# A minibinder against an acidic surface of alginate lyase

A lone tyrosine stood out among the glutamates and aspartates of the binding site on the target, an alginate lyase from Gammaproteobacteria. An 87-residue helical minibinder faced this surface with its third and fourth helices. All structures and outcomes described here were computed, and none was measured in an experiment.

Target sequence: MKNGGIKNLTVLFVFASLHSNVSVCEEVSTLKADGPNEGLSAYELIKNFAGKRPIESPDLYPENHPEIQHIYEDTDDVVGHHFVFLLHRDIDRDRDKYKRFSDRQRNEIKAYSGSKRRLKGYEGEILTYRWKFKLEPDMSLSKNFSHFFQLKSVDDGVGTPIFTFSGRHYRGEKWFAFSHAAVKKTTILEKNRWNKVSGVWLEAEVTAVYANKGTLKVTLKRLEDQVILMEYQSDTIDMWRGTKASHFVRPKWGLYRSLKSKSMLESEEDTIRFADFEVIKP

Starting binder: MTEIQREFQREAEAIYARLAPLVGLNFNSPADKRIIARALREAKEVAERYRGVSRKARLMIKTIERMLRLGLNRGELKFVLMTAQKV

Each variant was built on, and compared with, the best design so far, called the parent.

## The acidic surface and the helices facing it

The first variant was K56R+R66K+F79D. Binder K56 had formed a salt bridge with target E268, R66 had lain against target Y72 while pairing with E269, and F79 had rested on target H88, E268 and E269. The modelled interaction got weaker. No reliable binding arrangement emerged, possibly because aspartate put a negative charge beside two glutamates, although the other changes may have contributed.

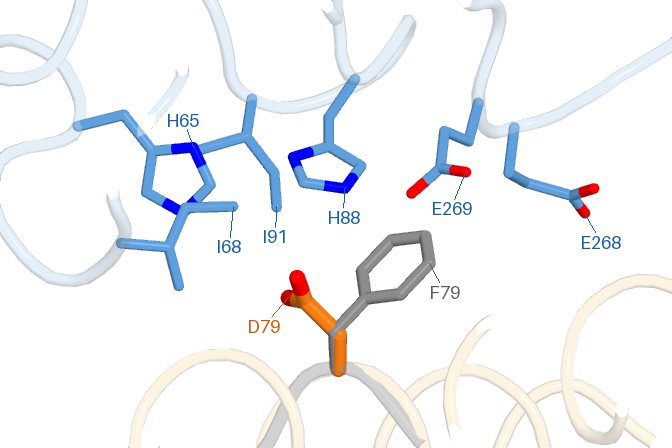
Binder F79D near target H88, E268 and E269, overlaid on the parent's pose, with the old side chain gray, the new one orange and target residues blue. Dashes in these pictures mark polar contacts in a single prediction; a bond that most other predictions lack is treated as absent in the text.

L59F+R66L+K86Y altered the binder's L59, which had touched target E268 and E269, its arginine on target Y72 and E269, and its lysine paired with target D90. This was a poorer predicted binder, and its placement was uncertain. Removing two positive partners from an acidic surface offered a plausible reason.

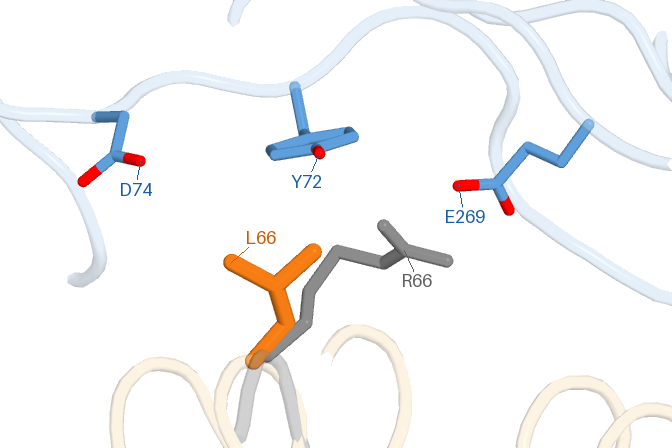
Binder R66L beside target Y72, D74 and E269, overlaid on the parent's pose.

F8L+M67L changed residues in binder helices 1 and 3 that had made no lasting contact with the target. Predicted binding weakened, and the complex could not be modelled with confidence. Direct contacts did not explain this, though the binder's internal packing may have been disturbed.

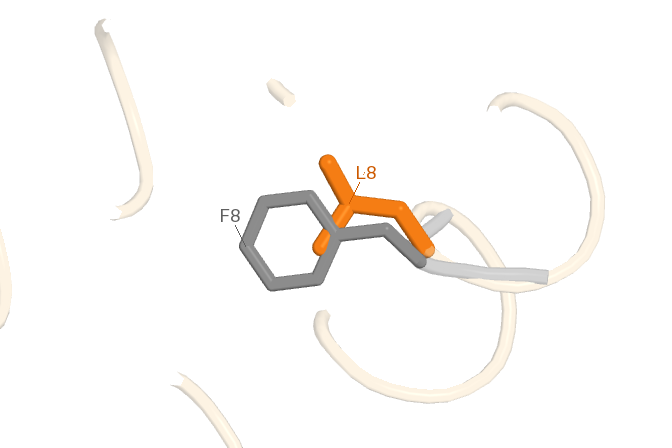
Binder F8L overlaid on the parent's pose, with no target residue near enough to draw.

In L70S+E76S+F79G, binder L70 had sat against target P36 and Y72, E76 near the like-charged target E269, and F79 on target H88, E268 and E269. The result was a weaker modelled interaction with no dependable geometry. Losing two large nonpolar side chains probably outweighed any relief of repulsion, and glycine may also have loosened helix 4.

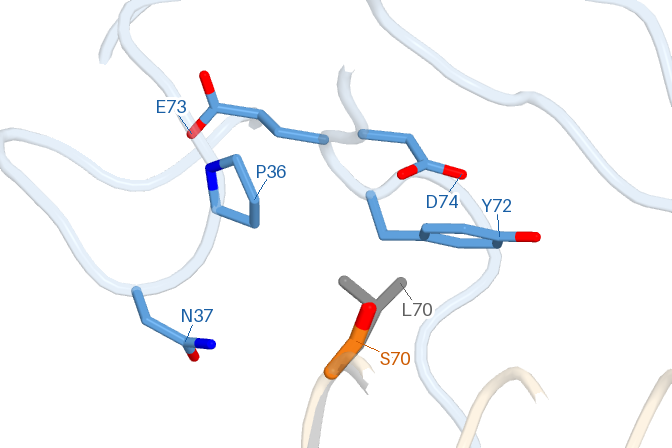
Binder L70S near target P36, N37, Y72 and D74, overlaid on the parent's pose.

R55P+R66H+R69D replaced three helix 3 arginines, which had formed salt bridges with target E266, E269 and D74, respectively. The variant proved a poorer predicted binder, and its contacts could not be assigned. The lost charge pairs, an aspartate facing target D74 and a proline in a helix were all possible causes.

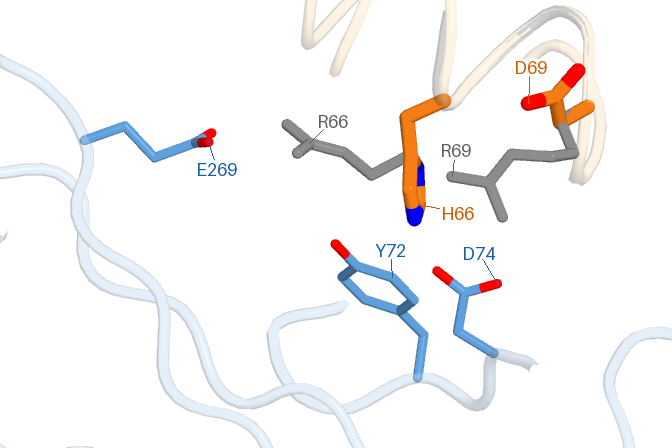
Binder R66H+R69D beside target Y72, D74 and E269, overlaid on the parent's pose.

R55N+K56Q put neutral amides at the start of helix 3, where binder R55 had engaged target E266 and S267, and binder K56 had paired with target E268. The modelled interaction became much stronger, and this variant became the parent. Binder N55 now leaned on target E268, which binder Q56 only grazed. Further away, binder L70 gained target D74 and binder F79 gained target H65. Binder E76 no longer lay close to target E269, while binder K62 lost its salt bridge to that glutamate and its hydrogen bond to target T271. The shorter side chains may have let the binder settle differently, but neither change could be credited alone.

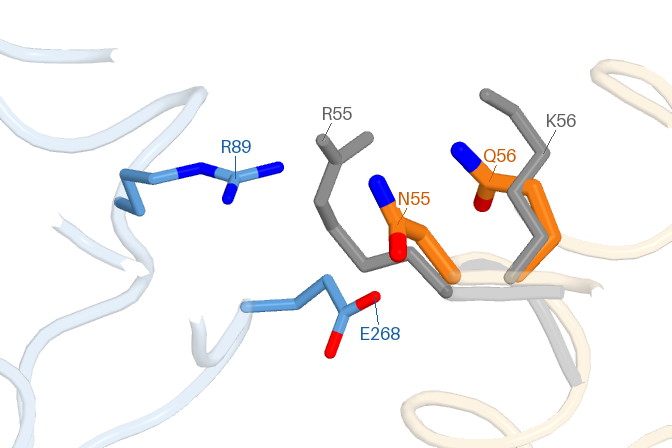
Binder R55N+K56Q near target R89 and E268, with the previous binder overlaid on the new pose.

## The tyrosine patch and its neighbouring loops

In the new parent, binder R58 paired with target E268, and R66 still spanned target Y72 and E269. Binder L70 covered target P36, Y72 and D74, and its backbone hydrogen-bonded to target N37. R58K+R66T+L70S made a far poorer predicted binder with no well-defined position. Since lysine kept the charge at position 58, shrinking both partners of the tyrosine seemed the likelier cause.

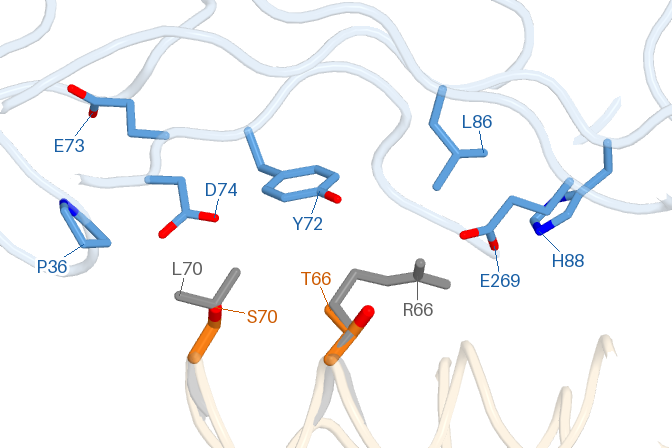
Binder R66T+L70S near target P36, Y72, D74 and E269, overlaid on the parent's pose.

G75R+F79P changed helix 4, where binder G75 had brushed target E67 and I68, and F79 had nestled against target H65, H88 and I91. Predicted binding fell sharply, leaving no trustworthy complex. Proline removed the aromatic ring and probably distorted the helix, while arginine may have crowded the target loop.

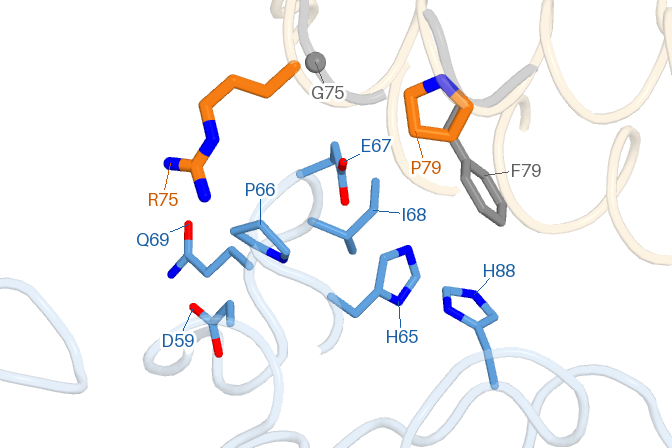
Binder G75R+F79P near target H65, E67, I68 and H88, overlaid on the parent's pose.

K62S+K86M replaced two binder lysines. K62 had hydrogen-bonded to target S267 and the backbone of E269, also lying against that glutamate, whereas K86 had only skimmed target I91. The modelled interaction got much weaker, and its geometry was unresolved. Serine was probably too short to reach the partners of binder K62, though its effect was not isolated.

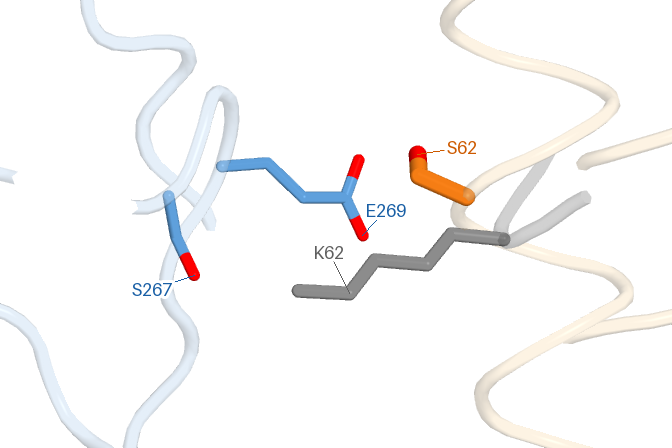
Binder K62S beside target S267 and E269.

A17R+N55K+L70Q combined a helix 1 position lacking steady target contact with the binder's asparagine on target E268 and its leucine on target P36, Y72 and D74. A much poorer predicted binder resulted. Binder R17 stayed out of the interface, and K55 hydrogen-bonded to the backbone of target E266. Binder Q70 kept target Y72 and bonded to the backbone of E73, but lost P36, N37 and D74. Binder K86 gained salt bridges to target D90 and E268, while binder F79 left target H65. The added polar contacts apparently could not make up for the lost packing.

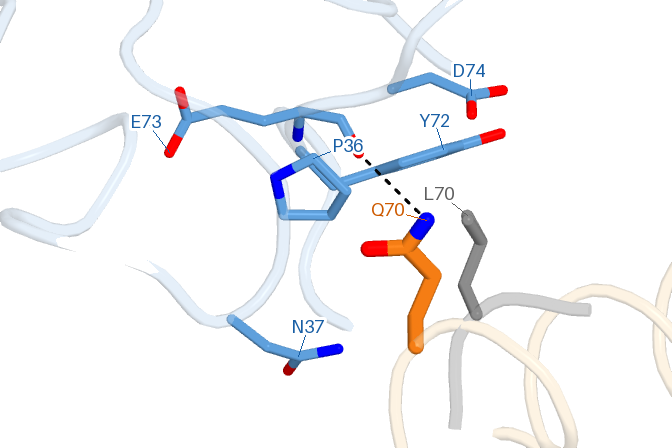
Binder L70Q among target P36, N37, Y72, E73 and D74.

R66K+R69N changed the binder's arginine on target Y72 and E269, and the one that had paired with target D74 near the like-charged R273. The modelled interaction weakened greatly, and no convincing arrangement was found. Asparagine could not form a salt bridge, and lysine lacked arginine's flat guanidinium group, which may have suited the tyrosine ring.

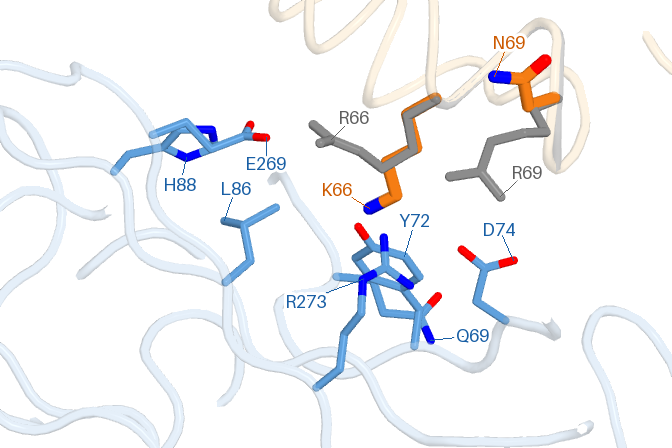
Binder R66K+R69N near target Y72, D74, E269 and R273, overlaid on the parent's pose.

L70K+F79S put polar side chains where the binder had covered target P36, Y72 and D74 on one side, and target H65, H88 and I91 on the other. Predicted binding was far weaker, with the binder's position left in doubt. The likely cost was the loss of nonpolar packing at both patches.

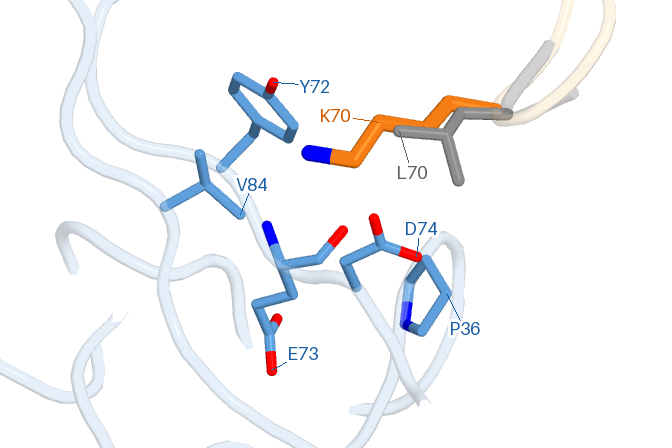
Binder L70K near target P36, Y72, D74 and V84, overlaid on the parent's pose.

## Along the face of helix 3

A17R+K62R+L70Q involved the binder's alanine outside the interface, its lysine on target S267 and E269, and its leucine on the tyrosine patch. This variant was a poorer predicted binder. Binder R62 kept the hydrogen bond to the backbone of target E269 and added a salt bridge to that residue, while Q70 again held only target Y72 and the E73 backbone. Binder R66 gained target L86, and binder F79 lost target H65. Both variants carrying A17R+L70Q had thus lost ground, which pointed to the missing leucine, since binder R17 made no steady contact.

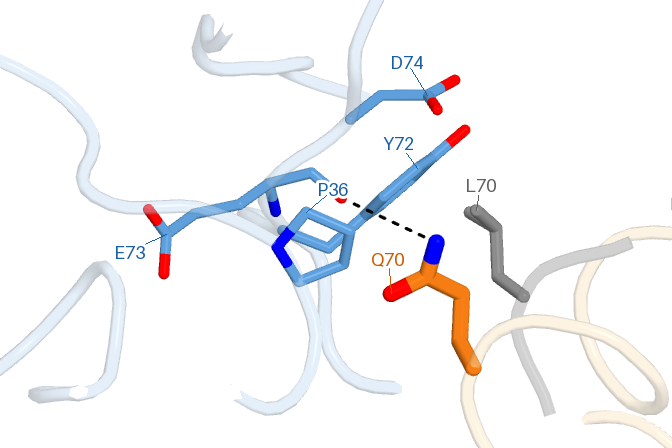
Binder L70Q beside target P36, Y72, E73 and D74.

Before Q56R+R58N+R69N, binder Q56 had lightly touched target E268, and binder R58 and R69 had formed salt bridges with target E268 and D74, respectively. The changes left the modelled interaction much weaker and its contacts uncertain. The new arginine presumably did not compensate for two lost charge pairs.

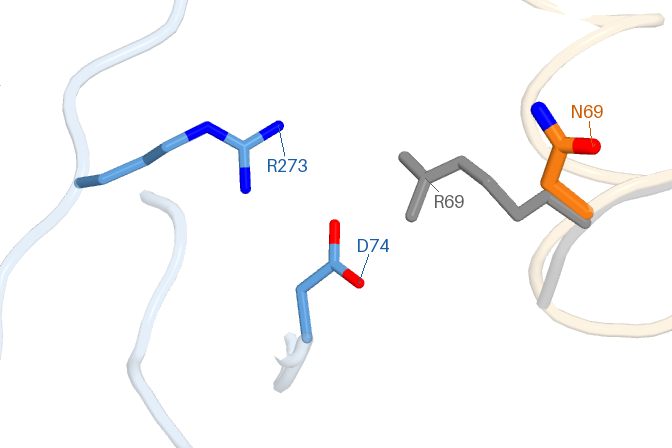
Binder R69N near target D74 and R273, overlaid on the parent's pose.

In N55K+T63I+T83I, binder N55 had rested on target E268, T63 had scarcely reached target E269, and T83 had lacked a steady partner. The modelled interaction got stronger, and all three changes were kept. Binder K55 and I63 only grazed target E266 and E269, respectively, and binder I83 made no lasting contact. Elsewhere, binder K62 regained target T271, binder F79 exchanged target H65 for E268, and binder E76 again approached target E269. The changed residues' own contacts did not explain the gain, but the isoleucines may have adjusted how the helices packed.

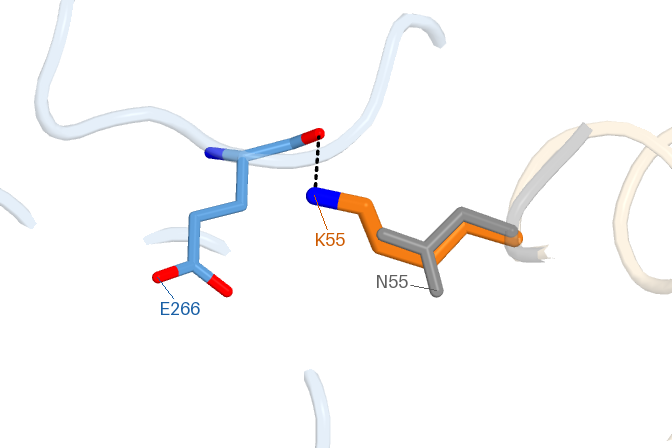
Binder N55K beside target E266, with the previous binder overlaid on the new pose.

## The interface as a whole

The best design carried R55K+K56Q+T63I+T83I relative to the start. It was a far better predicted binder than the starting design, with a confidently modelled interface.

Final binder: MTEIQREFQREAEAIYARLAPLVGLNFNSPADKRIIARALREAKEVAERYRGVSKQARLMIKIIERMLRLGLNRGELKFVLMIAQKV

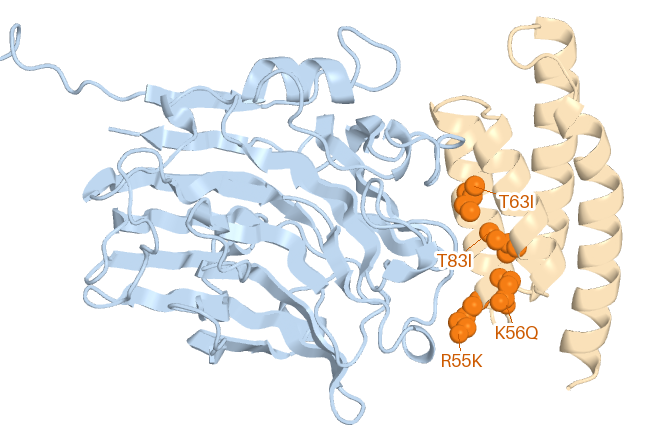
The final complex, with the target pale blue, the binder pale orange and side chains differing from the start as orange spheres.

The predictions favored long, positively charged side chains along helix 3: binder K62 on target E269 and T271, binder R66 on target Y72 and E269, and binder R69 on target D74. They also favored nonpolar bulk, with binder L70 on target P36, Y72 and D74, and binder F79 on target H88, I91, E268 and E269. On helix 4, binder M82 also touched target I91, and binder K86 paired with target D90.

Positive charge was not needed everywhere, since neutral binder Q56 hydrogen-bonded to target E268 in the best design. Because changes always came in groups, these preferences remained inferences. Within that limit, the predictions argued against shortening or neutralizing the central basic residues, placing polar side chains at binder positions 70 and 79, and introducing proline or glycine into the contacting helices.